# Antibody variants against a loop and helix surface of bacterial ferredoxin

The antibody Fv covered a strongly charged patch of a bacterial ferredoxin, made up of two loops and the helical turns beside them. One loop was mostly acidic, and the other presented a glutamate between two histidines.

Target sequence: MQEQLVKISEKMFECQRVCNECFDACLKEDNVQMMAECIRLDRECADICAFASTAITRESALSTDLISLCATICQACGKECEKHEHDHCQRCAKVCLECAELCRNYA

Starting design: VH: QVQLVQSGAEVKKPGASVKVSCKAFGYTFEKHNIHWVRQAPGQGLEWVGWISGLTGMAWYAQKFQGRVTMTRDTSISTAYMELSRLRSDDTAVYYCARGYITSSLKRFLDYWGQGTMVTVSS VL: DIQMTQSPSSVSASVGDRVTIACRASQSIISILNWYQQRPGKAPQLLIYAASKLQSGVPSRFSGSGSGTDFTLTINSLQPEDFATYYCQQSFGYAYTFGGGTKLEIK

Co-folded model of the target and the binder:
């Protein structure tokens, strides 16, 4: 497997972990309404990155399409989480935006 | 021990800009936010905004939208606040303060800089 | 933005007195309210967070209570170092806001 694809797959795995952690932490916030969009995007981003990471590892014919999709969802999730001061949001935002950048640079 | 050290006093004319610095010591700069709070002479505290040490994302109070820019340089653990198109009512002490994050549910300002007096006079 | 109304604006008291300071939010902030002390010529210092939790190093004569929209700071048995200005501050919303302050003066 190409070195660039290995790095992308590893970042996607990290992204699904931080998005799942952020998802759970947001649901525990006293002001959960403020977190609603972050919660929705965390769920979606985590699921897409988890699937894409394993598909790339299997050298799926869909790898390029999945990388493009991950760039889109990671950017959206990262930008939403970035708006929130909460430490779990800031950590998630950093990883997601890094993942989006790696995915965009693949092309 | 945690300490925030700010740049020295500034005297500016109306219409100018000012950039105040806040250097952090005694903690991992990227793990906390820096908030800016100002206090006009004889008046109360007014929140200006915050910047993330980690991402560099900033959020500004509506009153300052369009006139304030917050930045940071993680390599020197320093946050900056720039306020443009200064008016006489911008005369105040400007504080930086560390946002504390021991709980995902609680947010407060635990360590404060010494303050920077900015005087805007014609 | 969430408005914070603080009363009284000033109070005169003697060493040993009990003082109560009120803070009202324009909407429910649950218990996401902080109290700060500012001595003359000094930066503010955190006293209480989450409406009722004492910051490390704060004397037990300080206490906070309330939830929703109505909050109080109580100082039992005033000491000479307690003559200062006190601010409440909410961090429930996107923007932080402070009360107008209460100046506690020696009688």
């Amino acid at each position: 497997m190409q070195e660039q694809l290995v790095k992308i797959s590893e970042k996607m795995f990290e992204c699904q972990r931080v998005c799942n952690e952020c998802f759970d932490a947001c649901l525990k916030e006293d002001n959960v309404q403020m977190m609603a969009e972050c919660i929705r995007l965390d769920r979606e981003c985590a699921d897409i990155c988890a699937f894409a990471s394993t598909a790339i590892t299997r050298e799926s014919a869909l790898s390029t399409d999945l990388i493009s999709l991950c760039a889109t969802i990671c950017q959206a999730c990262g930008k939403e989480c970035e708006k929130h001061e909460h430490d779990h949001c800031q950590r998630c935002a950093k990883v997601c935006l890094e993942c989006a950048e790696l995915c965009r640079n693949y092309a | 021990q945690v300490q925030l050290v700010q740049s020295g006093a500034e005297v500016k004319k109306p219409g100018a800009s000012v950039k105040v610095s806040c250097k952090a010591f005694g903690y991992t700069f990227e793990k906390h936010n820096i908030h800016w709070v100002r206090q006009a002479p004889g008046q109360g505290l007014e929140w200006v905004g915050w910047i993330s040490g980690l991402t560099g994302m900033a959020w500004y109070a509506q009153k300052f939208q369009g006139r304030v820019t917050m930045t940071r340089d993680t390599s020197i653990s320093t946050a900056y606040m720039e306020l443009s198109r200064l008016r006489s009512d911008d005369t105040a002490v400007y504080y930086c303060a560390r946002g504390y994050i021991t709980s995902s549910l609680k947010r407060f300002l635990d360590y404060w800089g010494q303050g920077t007096m900015v005087t805007v006079s014609s | 933005d969430i408005q914070m109304t603080q009363s009284p604006s000033s109070v005169s008291a003697s060493v040993g007195d009990r003082v109560t300071i009120a803070c009202r939010a324009s909407q429910s902030i649950i218990s996401i309210l902080n109290w700060y002390q500012q001595r003359p010529g000094k930066a503010p210092q955190l006293l209480i967070y989450a409406a009722s939790k004492l910051q490390s190093g704060v004397p037990s004569r300080f206490s906070g209570s309330g939830s929703g929209t109505d909050f109080t700071l109580t100082i039992n048995s005033l000491q000479p170092e307690d003559f200062a200005t006190y601010y409440c501050q909410q961090s429930f919303g996107y923007a932080y806001t402070f009360g107008g302050g209460t100046k506690l003066e020696i009688k």

Residues are numbered sequentially along each chain, not by an antibody convention. Every structure and binding effect described here was predicted by computation, and none was measured at the bench.

In the starting model, the light chain lay over target Asp30 and Asn31, while heavy CDR-H2 reached from target Glu82 to Lys94. Both chains converged on target Glu85, which accepted hydrogen bonds from heavy His35 and light Tyr96 and formed a salt bridge with heavy Arg107. Each mutation was made on the best design so far, the incumbent, and compared with it.

## Step 1: light Phe92Leu

Light Phe92Leu, in CDR-L3, was predicted to weaken binding and was dropped. The phenylalanine had rested against target Asn31, with a backbone hydrogen bond to the same residue. The variant could not be placed reliably, so its contacts were unknown. Since leucine offers the same backbone, the loss of the flat ring was the likelier problem.

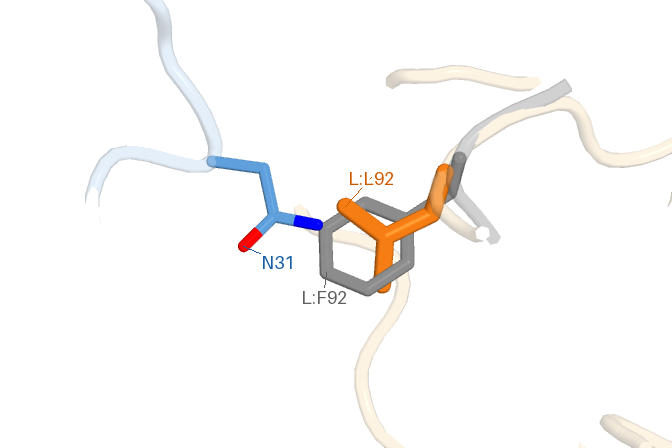
Light Phe92Leu beside target Asn31, with the old side chain in gray, the new one in orange and the target in blue. Only one of the repeated predictions is pictured each time, with dashes for its possible hydrogen bonds; the discussion ignores those that don't recur across predictions.

## Step 2: heavy Trp50Asp

Heavy Trp50Asp, in CDR-H2, ranked worse than the starting design. The indole had covered target His84 and Glu85, and no dependable pose emerged without it. Aspartate removes a broad packing surface and would bring a negative charge near that glutamate, and either effect could have been responsible.

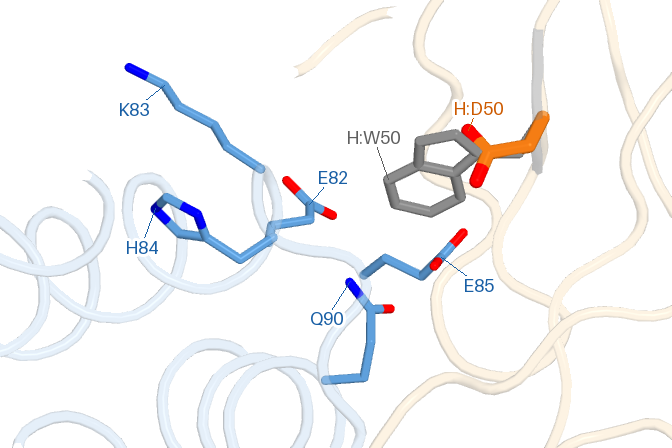
Heavy Trp50Asp laid onto the earlier design's pose, with target Glu82, Lys83, His84, Glu85 and Gln90.

## Step 3: light Tyr94Gly

The calculation disfavored light Tyr94Gly, and the incumbent stood. This CDR-L3 tyrosine had lain against target Met34 and His84, spanning the two segments of the site. The glycine model was too uncertain to interpret, but removing the ring presumably left a gap and may have loosened the loop.

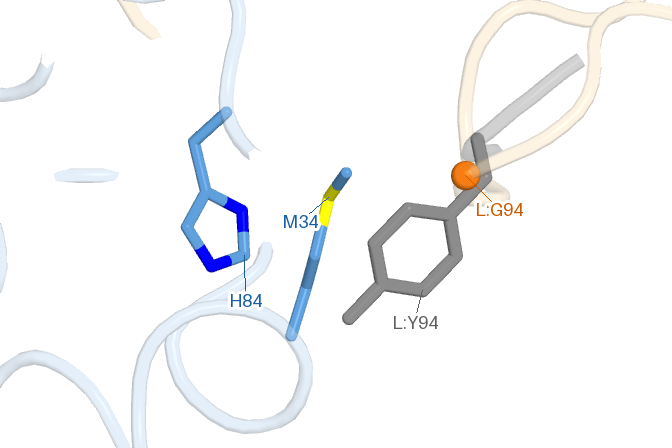
Light Tyr94Gly with target Met34 and His84.

## Step 4: light Ile32Phe

Light Ile32Phe, in CDR-L1, was predicted to be harmful and was not kept. Isoleucine had packed against target Asp30, whereas the variant gave no trustworthy arrangement. A larger, wholly nonpolar side chain may have been a poor neighbor for a carboxylate, shielding it from water without offering a hydrogen bond.

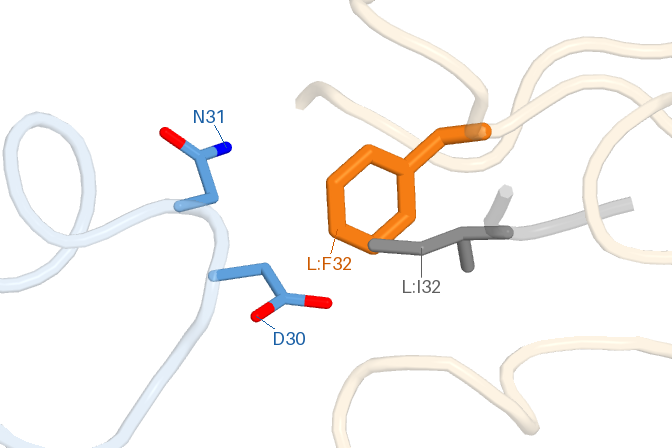
Light Ile32Phe near target Asp30 and Asn31.

## Step 5: light Tyr94Phe

Light Tyr94Phe was predicted to be harmless, ranking about level with the starting design, which remained the incumbent. Phenylalanine preserved the packing against target Met34 and His84 and also reached Lys83. Read alongside the glycine result, this suggested that the ring did the useful work and the hydroxyl was dispensable.

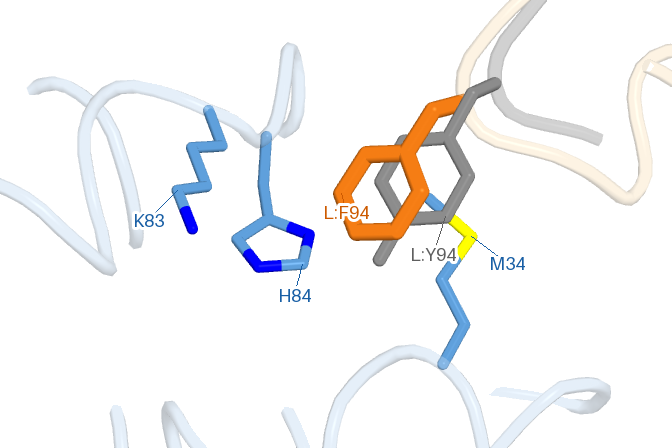
Light Tyr94Phe with target Met34, Lys83 and His84.

## Step 6: light Tyr96Phe

Light Tyr96Phe, the same exchange further along CDR-L3, ranked worse and was set aside. The tyrosine had both packed against target Glu85 and hydrogen-bonded to it. Although the variant's pose was unresolved, phenylalanine lacks only the hydroxyl, so the missing bond was the natural explanation. A carboxylate enclosed in an interface generally needs donors to replace the water it gives up.

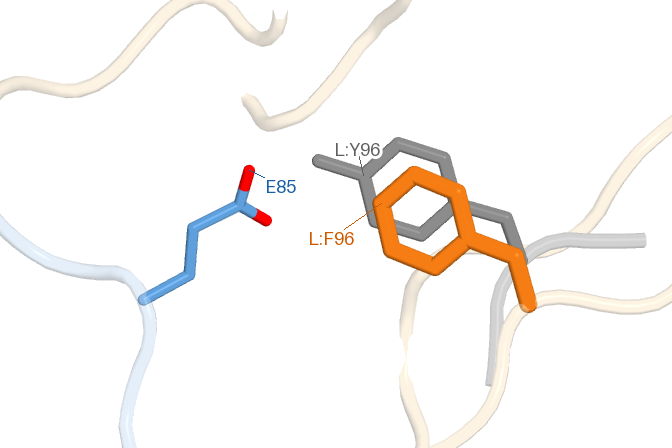
Light Tyr96Phe next to target Glu85.

## Step 7: heavy Met57Gly

Heavy Met57Gly, in CDR-H2, was predicted to strengthen binding greatly and became the incumbent. Methionine had leaned on target Glu82, which glycine only grazed, and nearby heavy Thr55 gained packing against target Lys94. The long side chain may have kept the loop from settling against the helix, costing more than its own contact was worth.

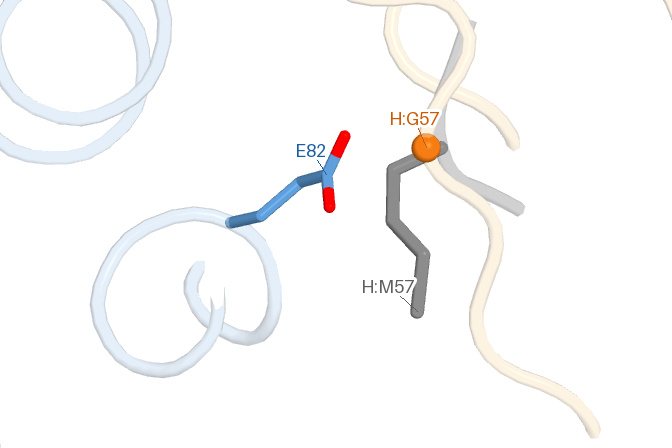
Heavy Met57Gly beside target Glu82.

## Step 8: heavy Leu105Gly

The calculation favored heavy Leu105Gly, in CDR-H3, and it was carried forward with heavy Gly57. In the incumbent's model, the leucine had sat against target Glu29, His86 and His88. Glycine kept only a faint touch on Glu29 and His86, so no new contact accounted for the gain. Perhaps a hydrophobic side chain suited this polar spot poorly, or the loop benefited from a freer backbone.

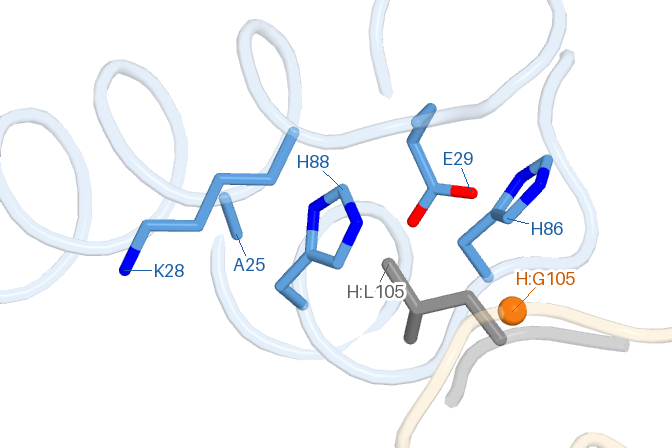
Heavy Leu105Gly among target Ala25, Lys28, Glu29, His86 and His88.

## Step 9: heavy Trp50Tyr

Heavy Trp50Tyr ranked far worse, so the tryptophan stayed. In the incumbent, its indole had packed across target Lys83, His84, Glu85 and Gln90. Tyrosine packed only against Glu85, although it hydrogen-bonded to the target backbone at Lys83 and Glu85, and heavy Asn33 gained a hydrogen bond to target Glu85. These polar contacts apparently could not replace the breadth of the indole, a reading that also fitted the aspartate result.

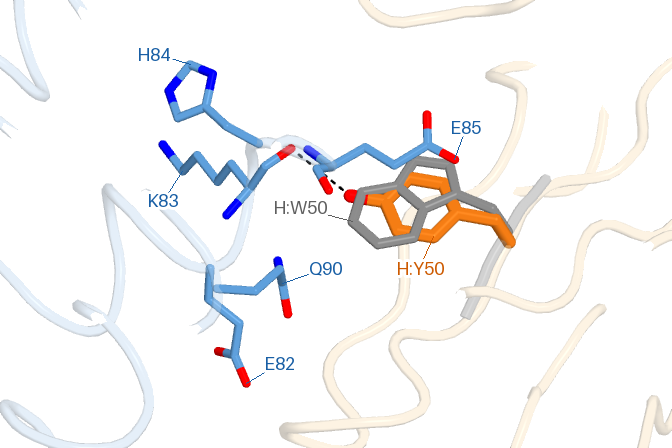
Heavy Trp50Tyr with target Glu82, Lys83, His84, Glu85 and Gln90.

## Step 10: heavy Gly57Arg

Heavy Gly57Arg was predicted to weaken binding and was discarded. Where glycine had hardly reached target Glu82, arginine packed against it and formed a salt bridge. It also brought its positive charge close to target Lys79, while heavy Trp50 lost its packing with target Lys83 and heavy Thr55 with target Gln90. Repulsion and the return of a long side chain probably outweighed the new ion pair.

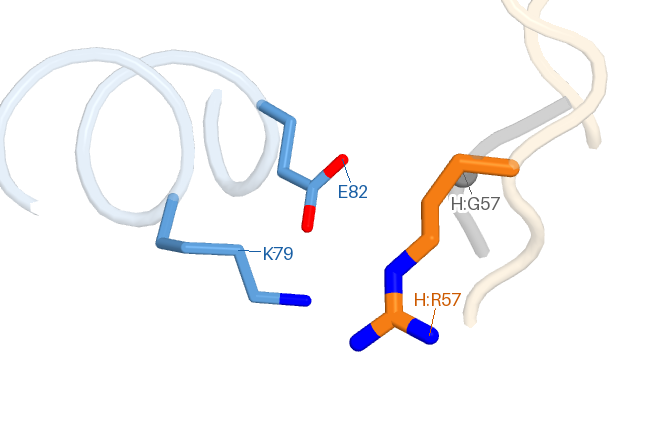
Heavy Gly57Arg near target Lys79 and Glu82.

## Step 11: heavy Gly57Ala

Heavy Gly57Ala ranked better, and alanine replaced glycine in the incumbent. Its methyl group turned a marginal touch on target Glu82 into proper packing, although heavy Arg107 no longer packed against target Glu85. Taken with methionine and arginine, the result pointed to a shallow space that a methyl group could fill without disturbing its neighbors.

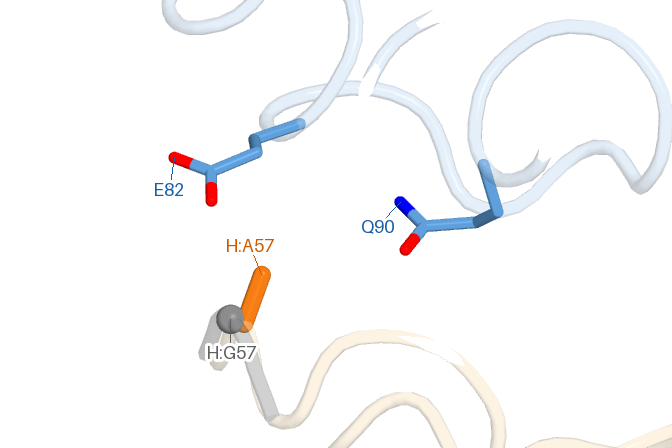
Heavy Gly57Ala with target Glu82 and Gln90.

## Step 12: light Gly93Val

Light Gly93Val, in CDR-L3, was strongly disfavored by the calculation and went no further. Glycine had brushed target Asn31 and Met34, and valine brushed only Asn31, but contacts shifted widely elsewhere. Heavy Arg107 exchanged its salt bridge with target Glu85 for one with Glu29. Heavy Trp59 lost its packing against target Lys83, as did light Ile32 against target Asp30. New backbone hydrogen bonds, from heavy Thr102 to target His86 and heavy Ser104 to target Asp30, did not compensate. The branched side chain may have distorted the loop and altered how the whole Fv sat.

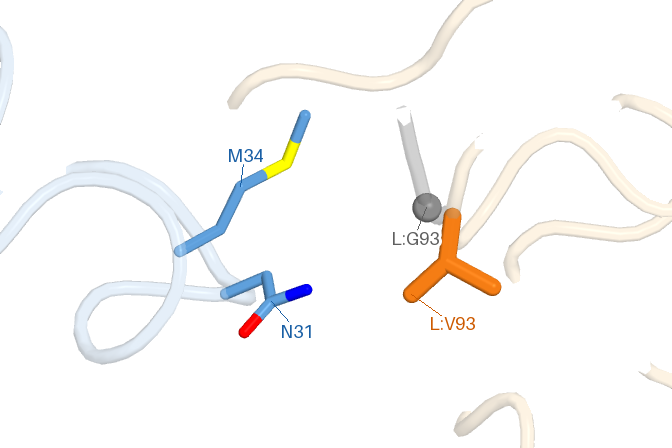
Light Gly93Val beside target Asn31 and Met34.

## Step 13: light Ile32His

Light Ile32His was predicted to be helpful and joined heavy Ala57 and Gly105 in the incumbent. Histidine retained isoleucine's packing against target Asp30 and added a hydrogen bond to it, and light Phe92 now packed against that aspartate too. Because phenylalanine had ranked worse here, albeit in an earlier background, the benefit probably came from the imidazole's polarity and not simply from having a ring.

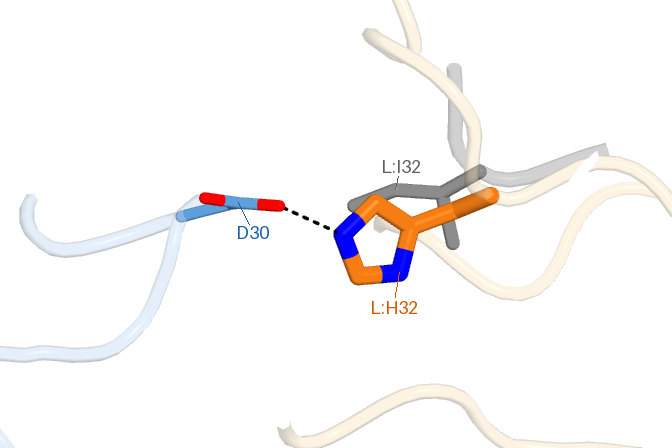
Light Ile32His next to target Asp30.

## Step 14: light Gly93Leu

With light Gly93Leu the design ranked far worse, and the incumbent was retained. Like glycine, leucine only skimmed target Asn31 and Met34, while heavy Trp50 lost its packing against target Lys83. Those contacts hardly explained so large a penalty. Together with valine, the result suggested that CDR-L3 needed a backbone shape or a tight fit that glycine allowed.

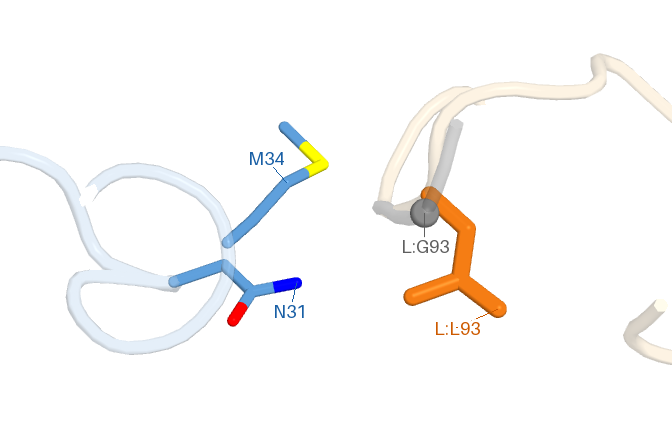
Light Gly93Leu with target Asn31 and Met34.

## Step 15: heavy Ser52Tyr

Heavy Ser52Tyr, in CDR-H2, was predicted to weaken binding sharply and was not adopted. Serine had packed against target Gln90 and hydrogen-bonded to it. Tyrosine kept the packing but bonded to target Asp87 instead, and packing was lost between heavy Leu54 and target Gln90 and between heavy Thr55 and target Lys94. At target Glu85, heavy Asn33 moved its hydrogen bond from backbone to side chain and light Tyr96 gained packing. The bulky ring most likely pushed CDR-H2 away from the helix.

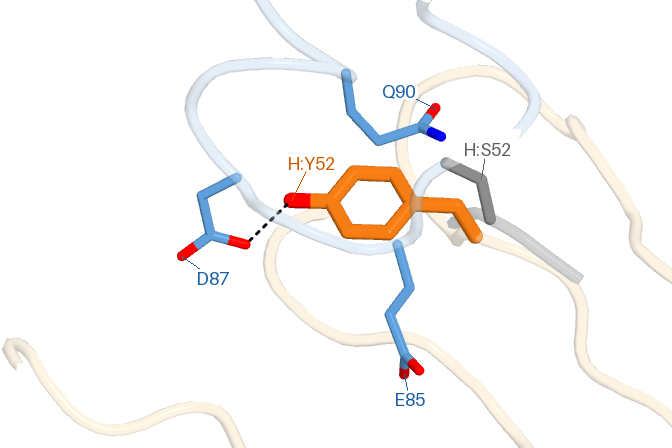
Heavy Ser52Tyr among target Glu85, Asp87 and Gln90.

## Heavy Met57Ala + heavy Leu105Gly + light Ile32His

The best design of the series carried heavy Met57Ala + heavy Leu105Gly + light Ile32His. It ranked far better than the start, and its interface was predicted with confidence.

Final design: VH: QVQLVQSGAEVKKPGASVKVSCKAFGYTFEKHNIHWVRQAPGQGLEWVGWISGLTGAAWYAQKFQGRVTMTRDTSISTAYMELSRLRSDDTAVYYCARGYITSSGKRFLDYWGQGTMVTVSS VL: DIQMTQSPSSVSASVGDRVTIACRASQSIISHLNWYQQRPGKAPQLLIYAASKLQSGVPSRFSGSGSGTDFTLTINSLQPEDFATYYCQQSFGYAYTFGGGTKLEIK

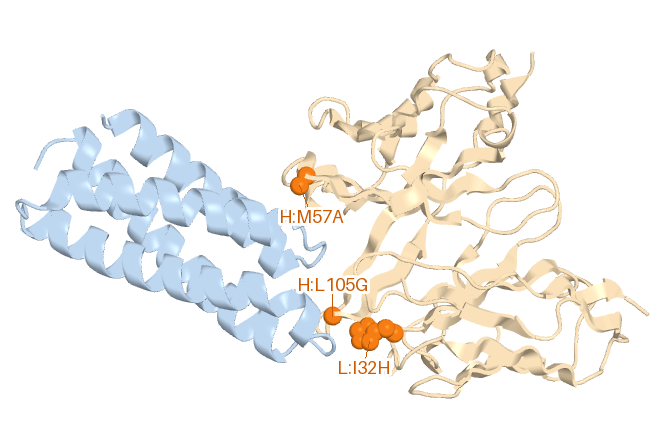
The whole final complex, with the target in pale blue, the binder in pale orange and the side chains that differ from the start as orange spheres.

## What this surface asked of a binder

The predictions favored surrounding target Glu85 with polar partners and broad aromatic packing. In the final model, heavy His35 and light Tyr96 supplied hydrogen bonds, heavy Arg107 supplied a salt bridge, and heavy Trp50 covered target Lys83 through Glu85. Of these binder residues, only the tyrosine and tryptophan were varied, and both were preferred to their replacements.

Around target Asp30, Asn31 and Met34, the calculation preferred a hydrogen-bonding histidine at light 32, phenylalanine over leucine at light 92, and an aromatic ring, with or without a hydroxyl, at light 94. Elsewhere it favored small residues: serine at heavy 52 to bond with target Gln90, alanine at heavy 57 against target Glu82, and glycine at heavy 105 and light 93.

The predictions argued against trimming the aromatic core, removing a donor from target Glu85, or putting bulk at those small positions, even when the larger side chain offered a new hydrogen bond or salt bridge.